# Antibody variants against a YlxR family protein

The target was a YlxR family protein from Mesomycoplasma.

Target sequence: MKNNKSYSRKCIFTGEILEIDKLLRFTKNKSNIVIFDKDKNLQGRGSYLKNDFEIVTKALDKKSFNRSFKMNISKENYEELRKEVILFYGKN

Starting antibody Fv, with heavy (H:) and light (L:) chains each numbered sequentially: VH: EVQLVESGGGLVQPGGSLRLSCAASGFTSDDFRMHWVRQAPGKGLEWVAYIRGDGIYTSYADSVKGRFTISADTSKNTAYLQMNSLRAEDTAVYYCARLDIDDDDDDVPVEPRGFAYWGQGTLVTVSS VL: DIQMTQSPSSLSASVGDRVTITCRASQSVSRSLAWYQQKPGKAPKLLIYSASTLQSGVPSRFSGSRSGTDFTLTISSLQPEDFATYYCQQQYELPFTFGQGTKVEIK

A model of the two together, with the target as the first chain:
């Protein structure tokens, strides 16, 4: 039996199947707040985006986590995530 | 059963335009994804373009960027390839192709399963 | 872009022969590699995905293997219907590039 690609996930925006090292992870905590899991070590259901600043920014603009986590994520949560993403990529 | 059917190929002069269609049937997922792959006469396969949904994300080979536009009508399960400023080197059989995946859970490991589904192809000839 | 270098370009073989086709990626593609068979005038047919997983309905004489960036398609006992052109394709990142193909001909 050959091991399947247990380390690949779908990018929720592009639909591409990518290995996890090409993806950023986001998770929803018990308070229904979406957290940027930079080190990929938080518990909970994950949602993945291609590690590309433009792609991540477009996904936030389109509220892609609403579909992925099957709920309305607050505008304030998206704004906080945008700030974290900008900082992660070293942009101001 | 799953089917992909291309149409719209034909003969066109250099600089001309042509629109290809790829009708998909037998898929149950509403997560529409489609690729175009072409093959020049006597040559190998070349990936051309990709679309997700009705255009939320698109990607193109460098050889066609700026000249080709992929689009889709997801209510009809149909992708389109608008080809403008056609050149002789665009002469090819154009296939649409799709991965065989069930990916309705965003946190489940998914393997890339290759292009399991292909249409029969439609020929585009660009000649002066 | 990731280049896929396929060898040989063509080979001649007899029914019953073991045939080996290789494909080398210009960088790591992990196990995200597929093999296709194509006959003249037909669309490609998927044989192998994830380097070594056999597609449903494909005969067990086809197998795939990986060593680093080197991938191998093996046909253990060539049959008359196996005379075709074979392509590898990486699916690690767009553009999903193909090898140039290997034509398997009757000796």
């Amino acid at each position: 039996m050959k091991n399947n690609k247990s380390y690949s996930r779908k990018c929720i925006f592009t639909g591409e199947i990518l290995e996890i090292d090409k993806l950023l992870r986001f998770t929803k905590n018990k308070s229904n707040i979406v957290i940027f899991d930079k080190d990929k070590n938080l518990q909970g259901r994950g949602s993945y985006l291609k590690n590309d600043f433009e792609i991540v920014t477009k996904a936030l603009d389109k509220k892609s986590f609403n579909r992925s986590f099957k709920m309305n994520i607050s505008k304030e949560n998206y704004e906080e995530l945008r700030k974290e993403v900008i900082l992660f990529y070293g942009k101001n | 059963e799953v089917q992909l059917v291309e149409s719209g190929g034909g003969l066109v002069q250099p600089g001309g335009s042509l629109r290809l269609s790829c009708a998909a049937s037998g898929f149950t997922s509403d997560d529409f994804r489609m690729h175009w792959v072409r093959q020049a006469p006597g040559k190998g396969l070349e990936w051309v373009a990709y679309i997700r949904g009705d255009g939320i994300y698109t990607s193109y080979a460098d050889s066609v960027k700026g000249r080709f536009t992929i689009s889709a009508d997801t209510s009809k399960n149909t992708a389109y390839l608008q080809m403008n400023s056609l050149r002789a080197e665009d002469t090819a059989v154009y296939y649409c192709a799709r991965l065989d995946i069930d990916d309705d859970d965003d946190d489940v490991p998914v393997e890339p399963r290759g292009f399991a589904y292909w249409g029969q192809g439609t020929l585009v000839t660009v000649s002066s | 872009d990731i280049q896929m270098t396929q060898s040989p370009s063509s080979l001649s073989a007899s029914v019953g022969d073991r045939v080996t086709i290789t494909c080398r990626a210009s960088q790591s593609v992990s196990r995200s590699l597929a093999w296709y068979q194509q006959k003249p005038g037909k669309a490609p047919k998927l044989l192998i995905y994830s380097a070594s997983t056999l597609q449903s309905g494909v005969p067990s004489r086809f197998s795939g293997s990986r060593s680093g960036t080197d991938f191998t398609l093996t046909i253990s006992s060539l049959q008359p219907e196996d005379f075709a052109t074979y392509y590898c394709q990486q699916q690690y990142e767009l553009p999903f590039t193909f090898g140039q193909g290997t034509k398997v001909e009757i000796k």

All structures and binding effects here are model predictions, and experiments might show something different.

## P to Y at position H:109, E to R at position H:111

With these replacements applied, predicted binding went down. In CDR-H3, H:P109 had rested against R9 of the target (whose residues carry no prefix), whereas the tyrosine lay against Y7. H:E111 had only grazed K5, and the arginine found no stable partner. Losing the proline's fit or rigidity may have hurt, as may the added positive charge beside a basic target. The starting design remained the incumbent.

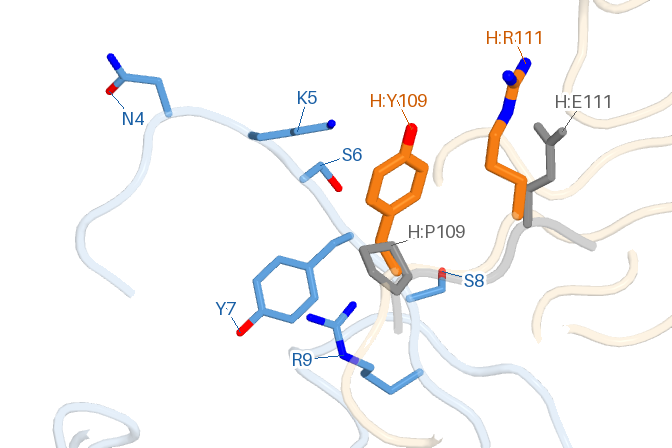
P to Y at H:109 and E to R at H:111 near target K5, Y7 and R9, with old side chains gray, new ones orange and target residues blue. Each close-up shows one of several predicted models, with close polar atoms joined by dashes; the discussion ignores those that don't recur across predictions.

## D to Y at position H:103, S to A at position L:32

Taken together, these replacements appeared to disfavor binding in the model and were dropped. H:Y103 kept the backbone hydrogen bond to K10 but gained nothing for its bulk, and L:A32 lost the serine's glancing contact with E19. Removing an acid near K10 could have mattered, but the contacts gave no clear explanation.

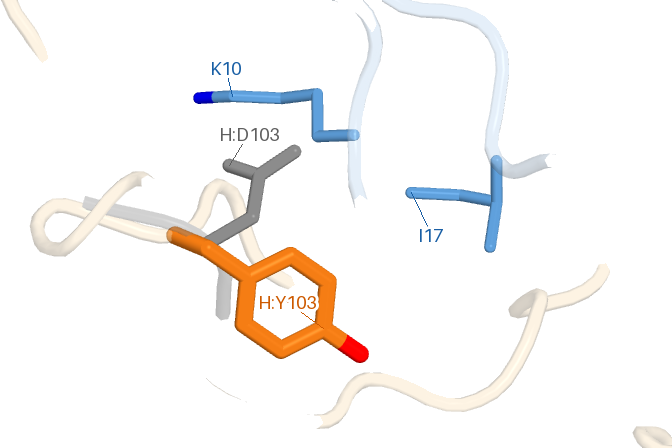
D to Y at H:103, with target K10 and I17.

## Y to W at position H:50, S to A at position L:30, E to G at position L:93

This variant probably bound much less strongly, and the model could not place it reliably. In the incumbent, H:Y50 hydrogen-bonded to the T14 backbone, L:S30 hydrogen-bonded to E19, and L:E93 formed a salt bridge with K22. Each replacement removed the polar group involved, so none could be singled out.

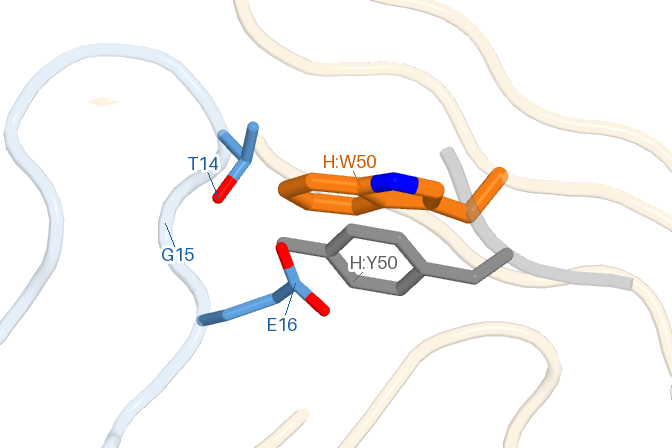
Y to W at H:50, with target T14, G15 and E16.

## Y to H at position H:57, Y to W at position L:92, L to Y at position L:94

Set against the incumbent, this variant was a far weaker predicted binder, with no dependable docking. H:Y57 had lain against T14 and I55, L:Y92 against E19 and K22, and L:L94 against E16. Shrinking the CDR-H2 ring while enlarging both CDR-L3 side chains may have spoiled the fit.

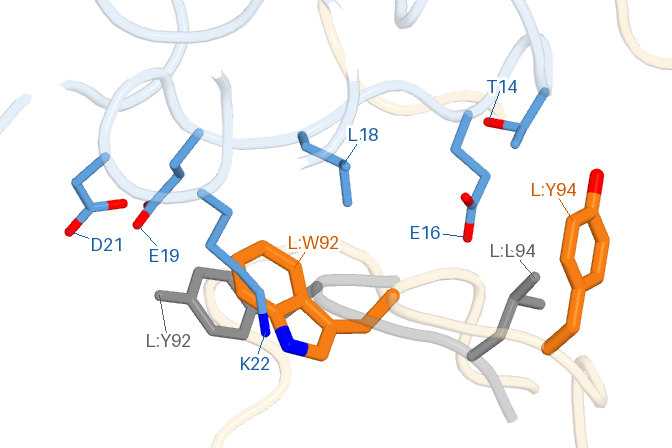
Y to W at L:92 and L to Y at L:94, with target E16, E19 and K22.

## R to K at position H:52, S to Y at position L:30

With this pair, predicted binding stayed about flat, and the incumbent stood. H:R52 had hydrogen-bonded to the backbone of C11, I12 and F13, though uncomfortably near the like charge of K10. Lysine kept only the I12 bond, still covered F13 through G15, and avoided that close approach. L:Y30 leaned on E19 instead of hydrogen-bonding to it. Elsewhere H:I56 reached K62 and L:E93 lost its bridge to K22, so gains and losses may have cancelled.

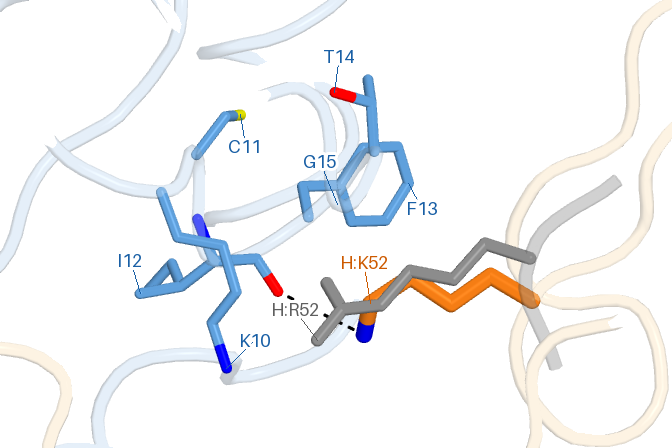
R to K at H:52, with target K10 through G15.

## Y to S at position H:57, S to N at position L:30, R to Y at position L:31

Together, these replacements appeared to disfavor binding strongly, leaving the modelled placement uncertain. Serine was too small to cover T14 and I55 as H:Y57 had, which made it a plausible culprit. However, the CDR-L1 changes also altered the hydrogen bond from L:S30 to E19 and the slight contact L:R31 made there.

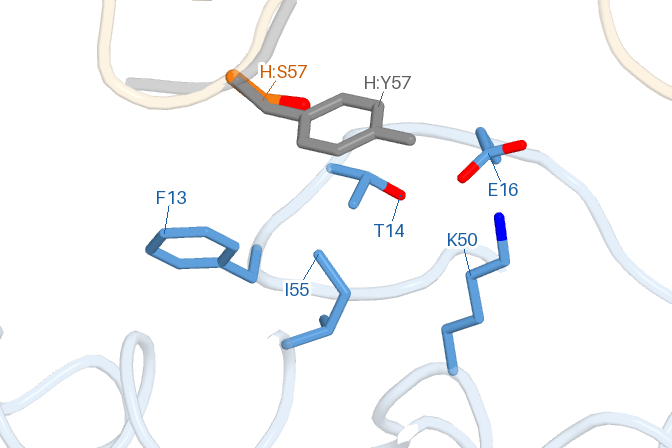
Y to S at H:57, with target F13, T14 and I55.

## P to L at position H:109, Y to F at position L:92

The model suggested that this variant bound much less strongly, and it was discarded. H:L109 left R9 for Y7 and S8, while L:F92 preserved the tyrosine's contacts with E19 and K22. Suspicion again fell on losing the proline, which restricts a long loop's flexibility, but these modest shifts did not explain so large a drop.

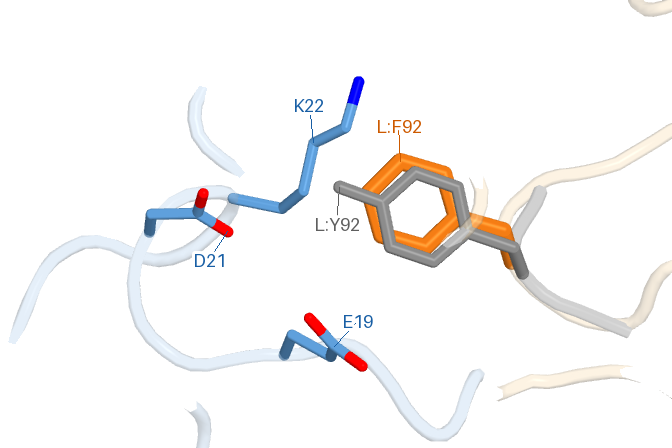
Y to F at L:92, with target E19, D21 and K22.

## Y to R at position H:50, R to W at position H:52, Y to F at position H:57

Compared with the incumbent, this variant was predicted to be a much weaker binder and had no trustworthy placement. All three original residues had touched T14 or its backbone. The variant gave up both the H:Y50 hydroxyl and the backbone bonds of H:R52, and tryptophan may have crowded the loop. The milder change at H:57 could not be judged separately.

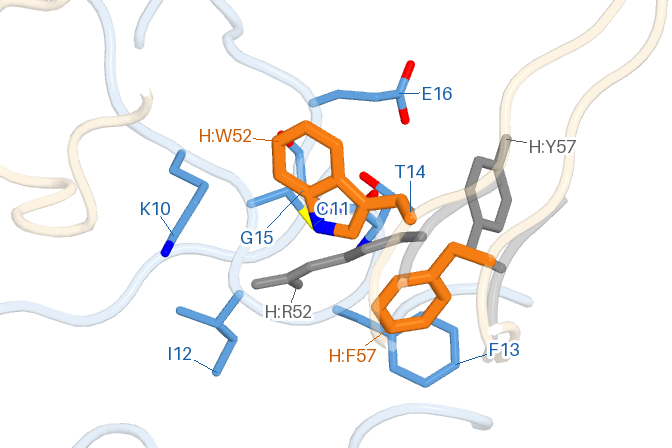
R to W at H:52 and Y to F at H:57, overlaid on the earlier design's pose, with target K10 through E16.

## D to E at position H:31, Y to F at position H:57, D to P at position H:106

With these replacements, predicted binding went up, and the variant became the incumbent. H:E31 lost the salt bridge to K10 and just reached R67. H:F57 lay against F13 and T14 rather than T14 and I55. H:P106 gave up a bridge to K10 and a hydrogen bond to S68, only brushing I12 and its surroundings.

Meanwhile H:I56 met K62, L:Y92 met L18, and H:R33 left G15. The lost salt bridges made the gain hard to explain from contacts, although a stiffer CDR-H3 or better nonpolar contact around F13 might have compensated.

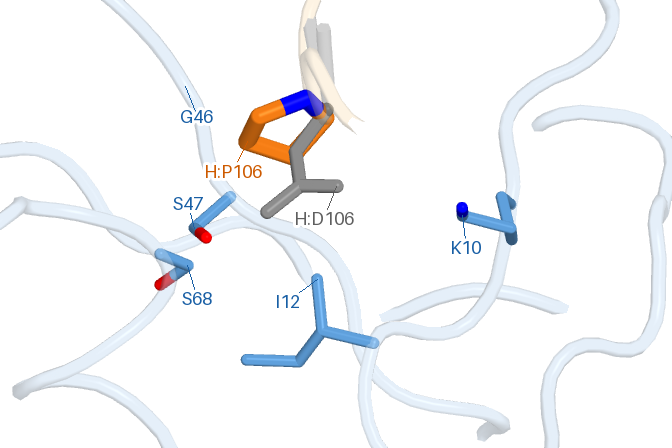
D to P at H:106, with target K10, I12, G46 and S68.

## R to V at position H:52, I to Y at position H:56, P to Y at position H:109

As a set, these appeared binding-neutral in the model and were not kept. H:V52 lost the backbone bonds and hardly reached F13 and T14, but removed the positive charge near K10. H:Y56 retained the contacts with F13 and K62 and added a hydrogen bond to R67, while H:Y109 shifted from R9 to S8. Evidently the proline could go without a net loss here, perhaps because the other changes offset it.

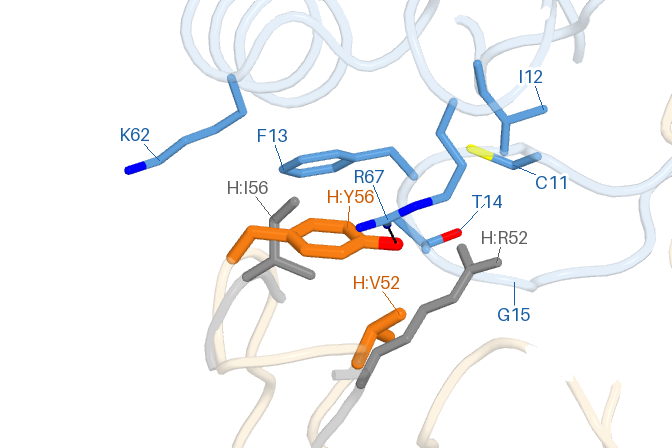
R to V at H:52 and I to Y at H:56, with target F13, K62 and R67.

## R to Y at position H:52, S to F at position L:32

This variant probably bound more strongly, according to the model, and took over as incumbent. H:Y52 surrendered the arginine's backbone bonds but covered F13, T14 and G15 without bringing a like charge to K10. L:F32 lay against I17 and E19, where serine had only skimmed I17. H:R33 also regained G15, although H:D107 lost its bridge to R9. Both rings plausibly buried more target surface, but their contributions were not separated.

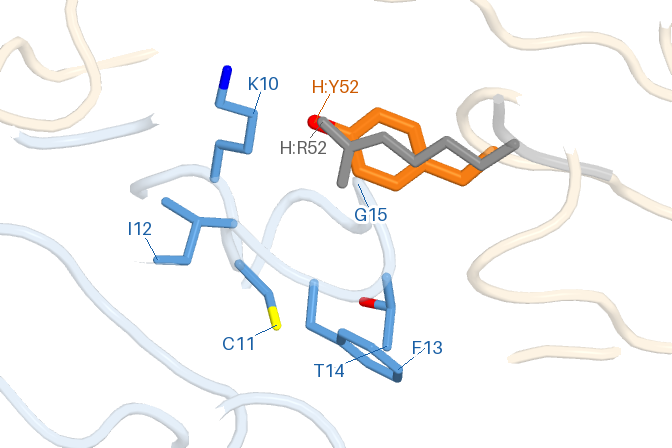
R to Y at H:52, with target K10 through G15.

## I to G at position H:101, D to T at position H:105, F to E at position L:32

Against the new incumbent, this variant was a far weaker predicted binder. H:G101 lost the contact with I17, and H:T105 lost the salt bridge to R45. L:E32 abandoned I17 too and put a negative charge beside E19. New bridges from H:D107 to R9 and R25 did not rescue it. Uncovering I17 while adding repulsion offered a likely explanation.

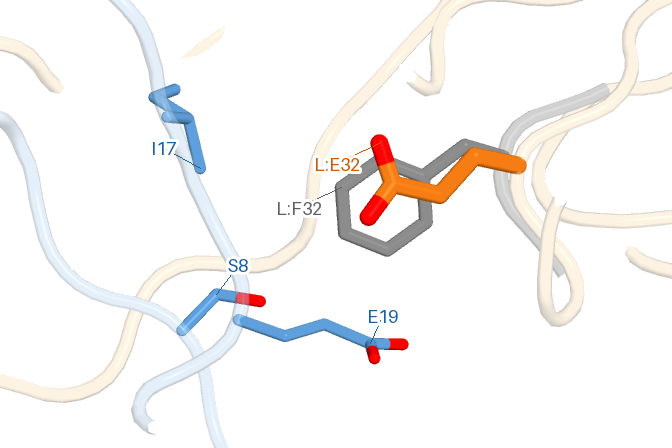
F to E at L:32, with target S8, I17 and E19.

## E to D at position H:31, D to I at position H:103, V to T at position H:108

With these replacements, predicted binding rose, and all three were carried forward. The restored H:D31 bridged to K10, whereas the glutamate had by then paired with R67. H:I103 lost the aspartate's bridge to K10 but kept the backbone bond and lay against both K10 and I17, taking over the latter from H:I101. H:T108, like valine, only brushed S8 and R9.

H:Y52 also gained a hydrogen bond to K10, and H:D107 recovered its R9 bridge. K10 thus seemed well served, with polar partners for its charge and a nonpolar neighbor alongside.

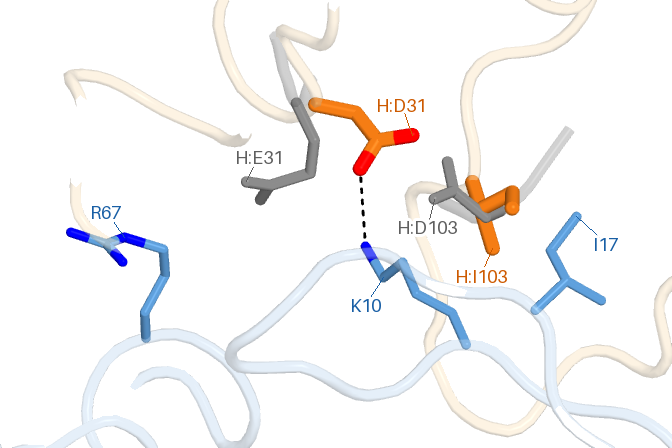
D to I at H:103 and E to D at H:31, with target K10, I17 and R67.

## I to V at position H:56, I to D at position H:103, V to I at position L:29

Collectively, these appeared to disfavor binding in the model, so the incumbent stayed. The shorter H:V56 kept F13 but lost K62. H:D103 held K10 but released I17, which H:I101 picked up again. Neither residue at L:29 steadily touched the target. The result fitted a preference for isoleucine at H:103, though the loss at H:56 could also have accounted for it.

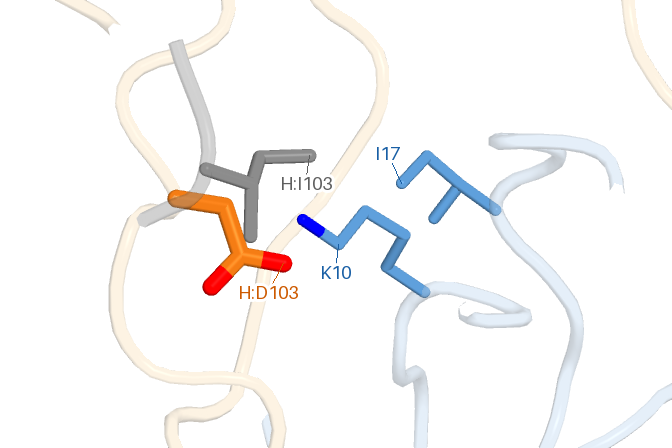
I to D at H:103, with target K10 and I17.

## Y to H at position H:50, Y to W at position H:52, D to E at position H:107

This variant probably bound far less strongly, and no reliable complex was predicted. H:Y50 had bonded to the T14 backbone, and H:Y52 had spanned K10 and F13 through G15. H:D107 had bridged to R9, nestled against R45 and G46, and hydrogen-bonded to Y48 and the G46 backbone. Glutamate kept the charge but may have been too long for that network, and either ring change could also have disrupted the fit.

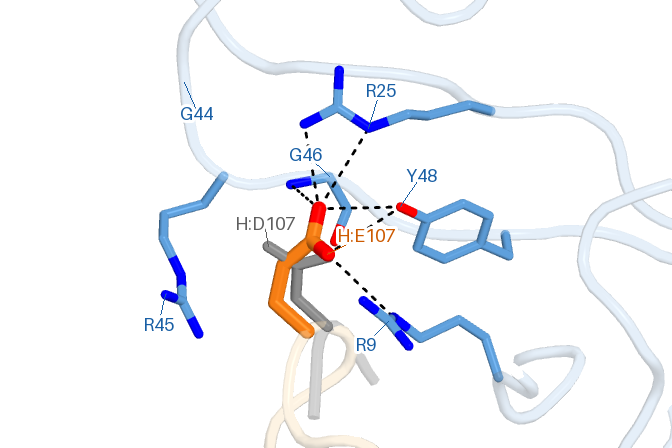
D to E at H:107, with target R9, R45, G46 and Y48.

## D to N at position H:31, F to E at position H:57, V to A at position H:110

Set against the incumbent, this variant was a much weaker binder in the model and was not kept. Neutral H:N31 lost the K10 salt bridge, although H:D104 formed one instead. H:E57 retained T14 but left the hydrophobic F13 and I55. H:A110 kept I17 and the backbone pairing with S8 but lost R9. H:I103 also slipped off K10 and I17, so reduced nonpolar contact seemed a likely cause.

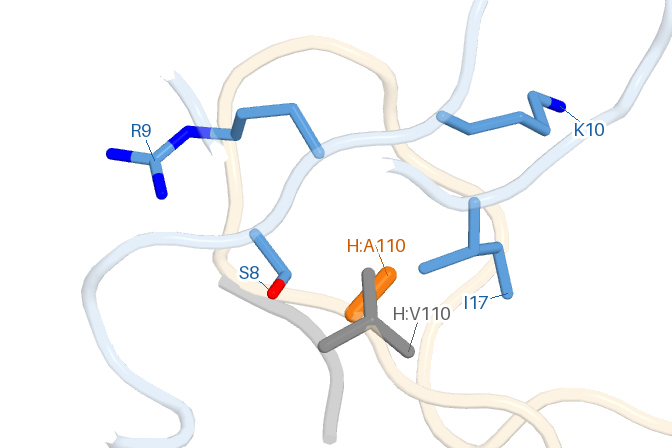
V to A at H:110, with target S8, R9, K10 and I17.

## What this target wants from a binder

The best design carried H:Y52, H:F57, H:I103, H:P106, H:T108 and L:F32. It was predicted to bind far better than the start, with a confidently modelled interface.

Final sequence: VH: EVQLVESGGGLVQPGGSLRLSCAASGFTSDDFRMHWVRQAPGKGLEWVAYIYGDGIFTSYADSVKGRFTISADTSKNTAYLQMNSLRAEDTAVYYCARLDIDIDDPDTPVEPRGFAYWGQGTLVTVSS VL: DIQMTQSPSSLSASVGDRVTITCRASQSVSRFLAWYQQKPGKAPKLLIYSASTLQSGVPSRFSGSRSGTDFTLTISSLQPEDFATYYCQQQYELPFTFGQGTKVEIK

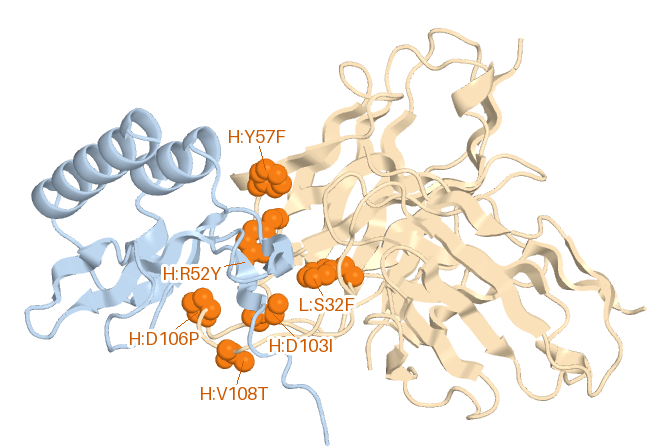
The final complex, with the target pale blue, the binder pale orange and side chains that differ from the start as orange spheres.

The predictions favored acids facing the target's basic residues: H:D31 at K10, H:D105 at R45 and H:D107 at R9. H:V110 paired with the S8 backbone, with H:P109 beside R9. Not every acid was needed, since improved variants had isoleucine at H:103 and proline at H:106.

Around the I12 to T14 loop, the model favored tyrosines at H:50 and H:52, phenylalanine at H:57, and a side chain at H:56 long enough to reach K62. I17 suited nonpolar cover from H:I103, H:V110 and L:F32.

The predictions argued against replacing H:Y50, putting tryptophan at H:52, using small or polar residues at H:57, or placing an acid at L:32 beside E19. Every replacement was tested in combination, so these preferences remained inferences.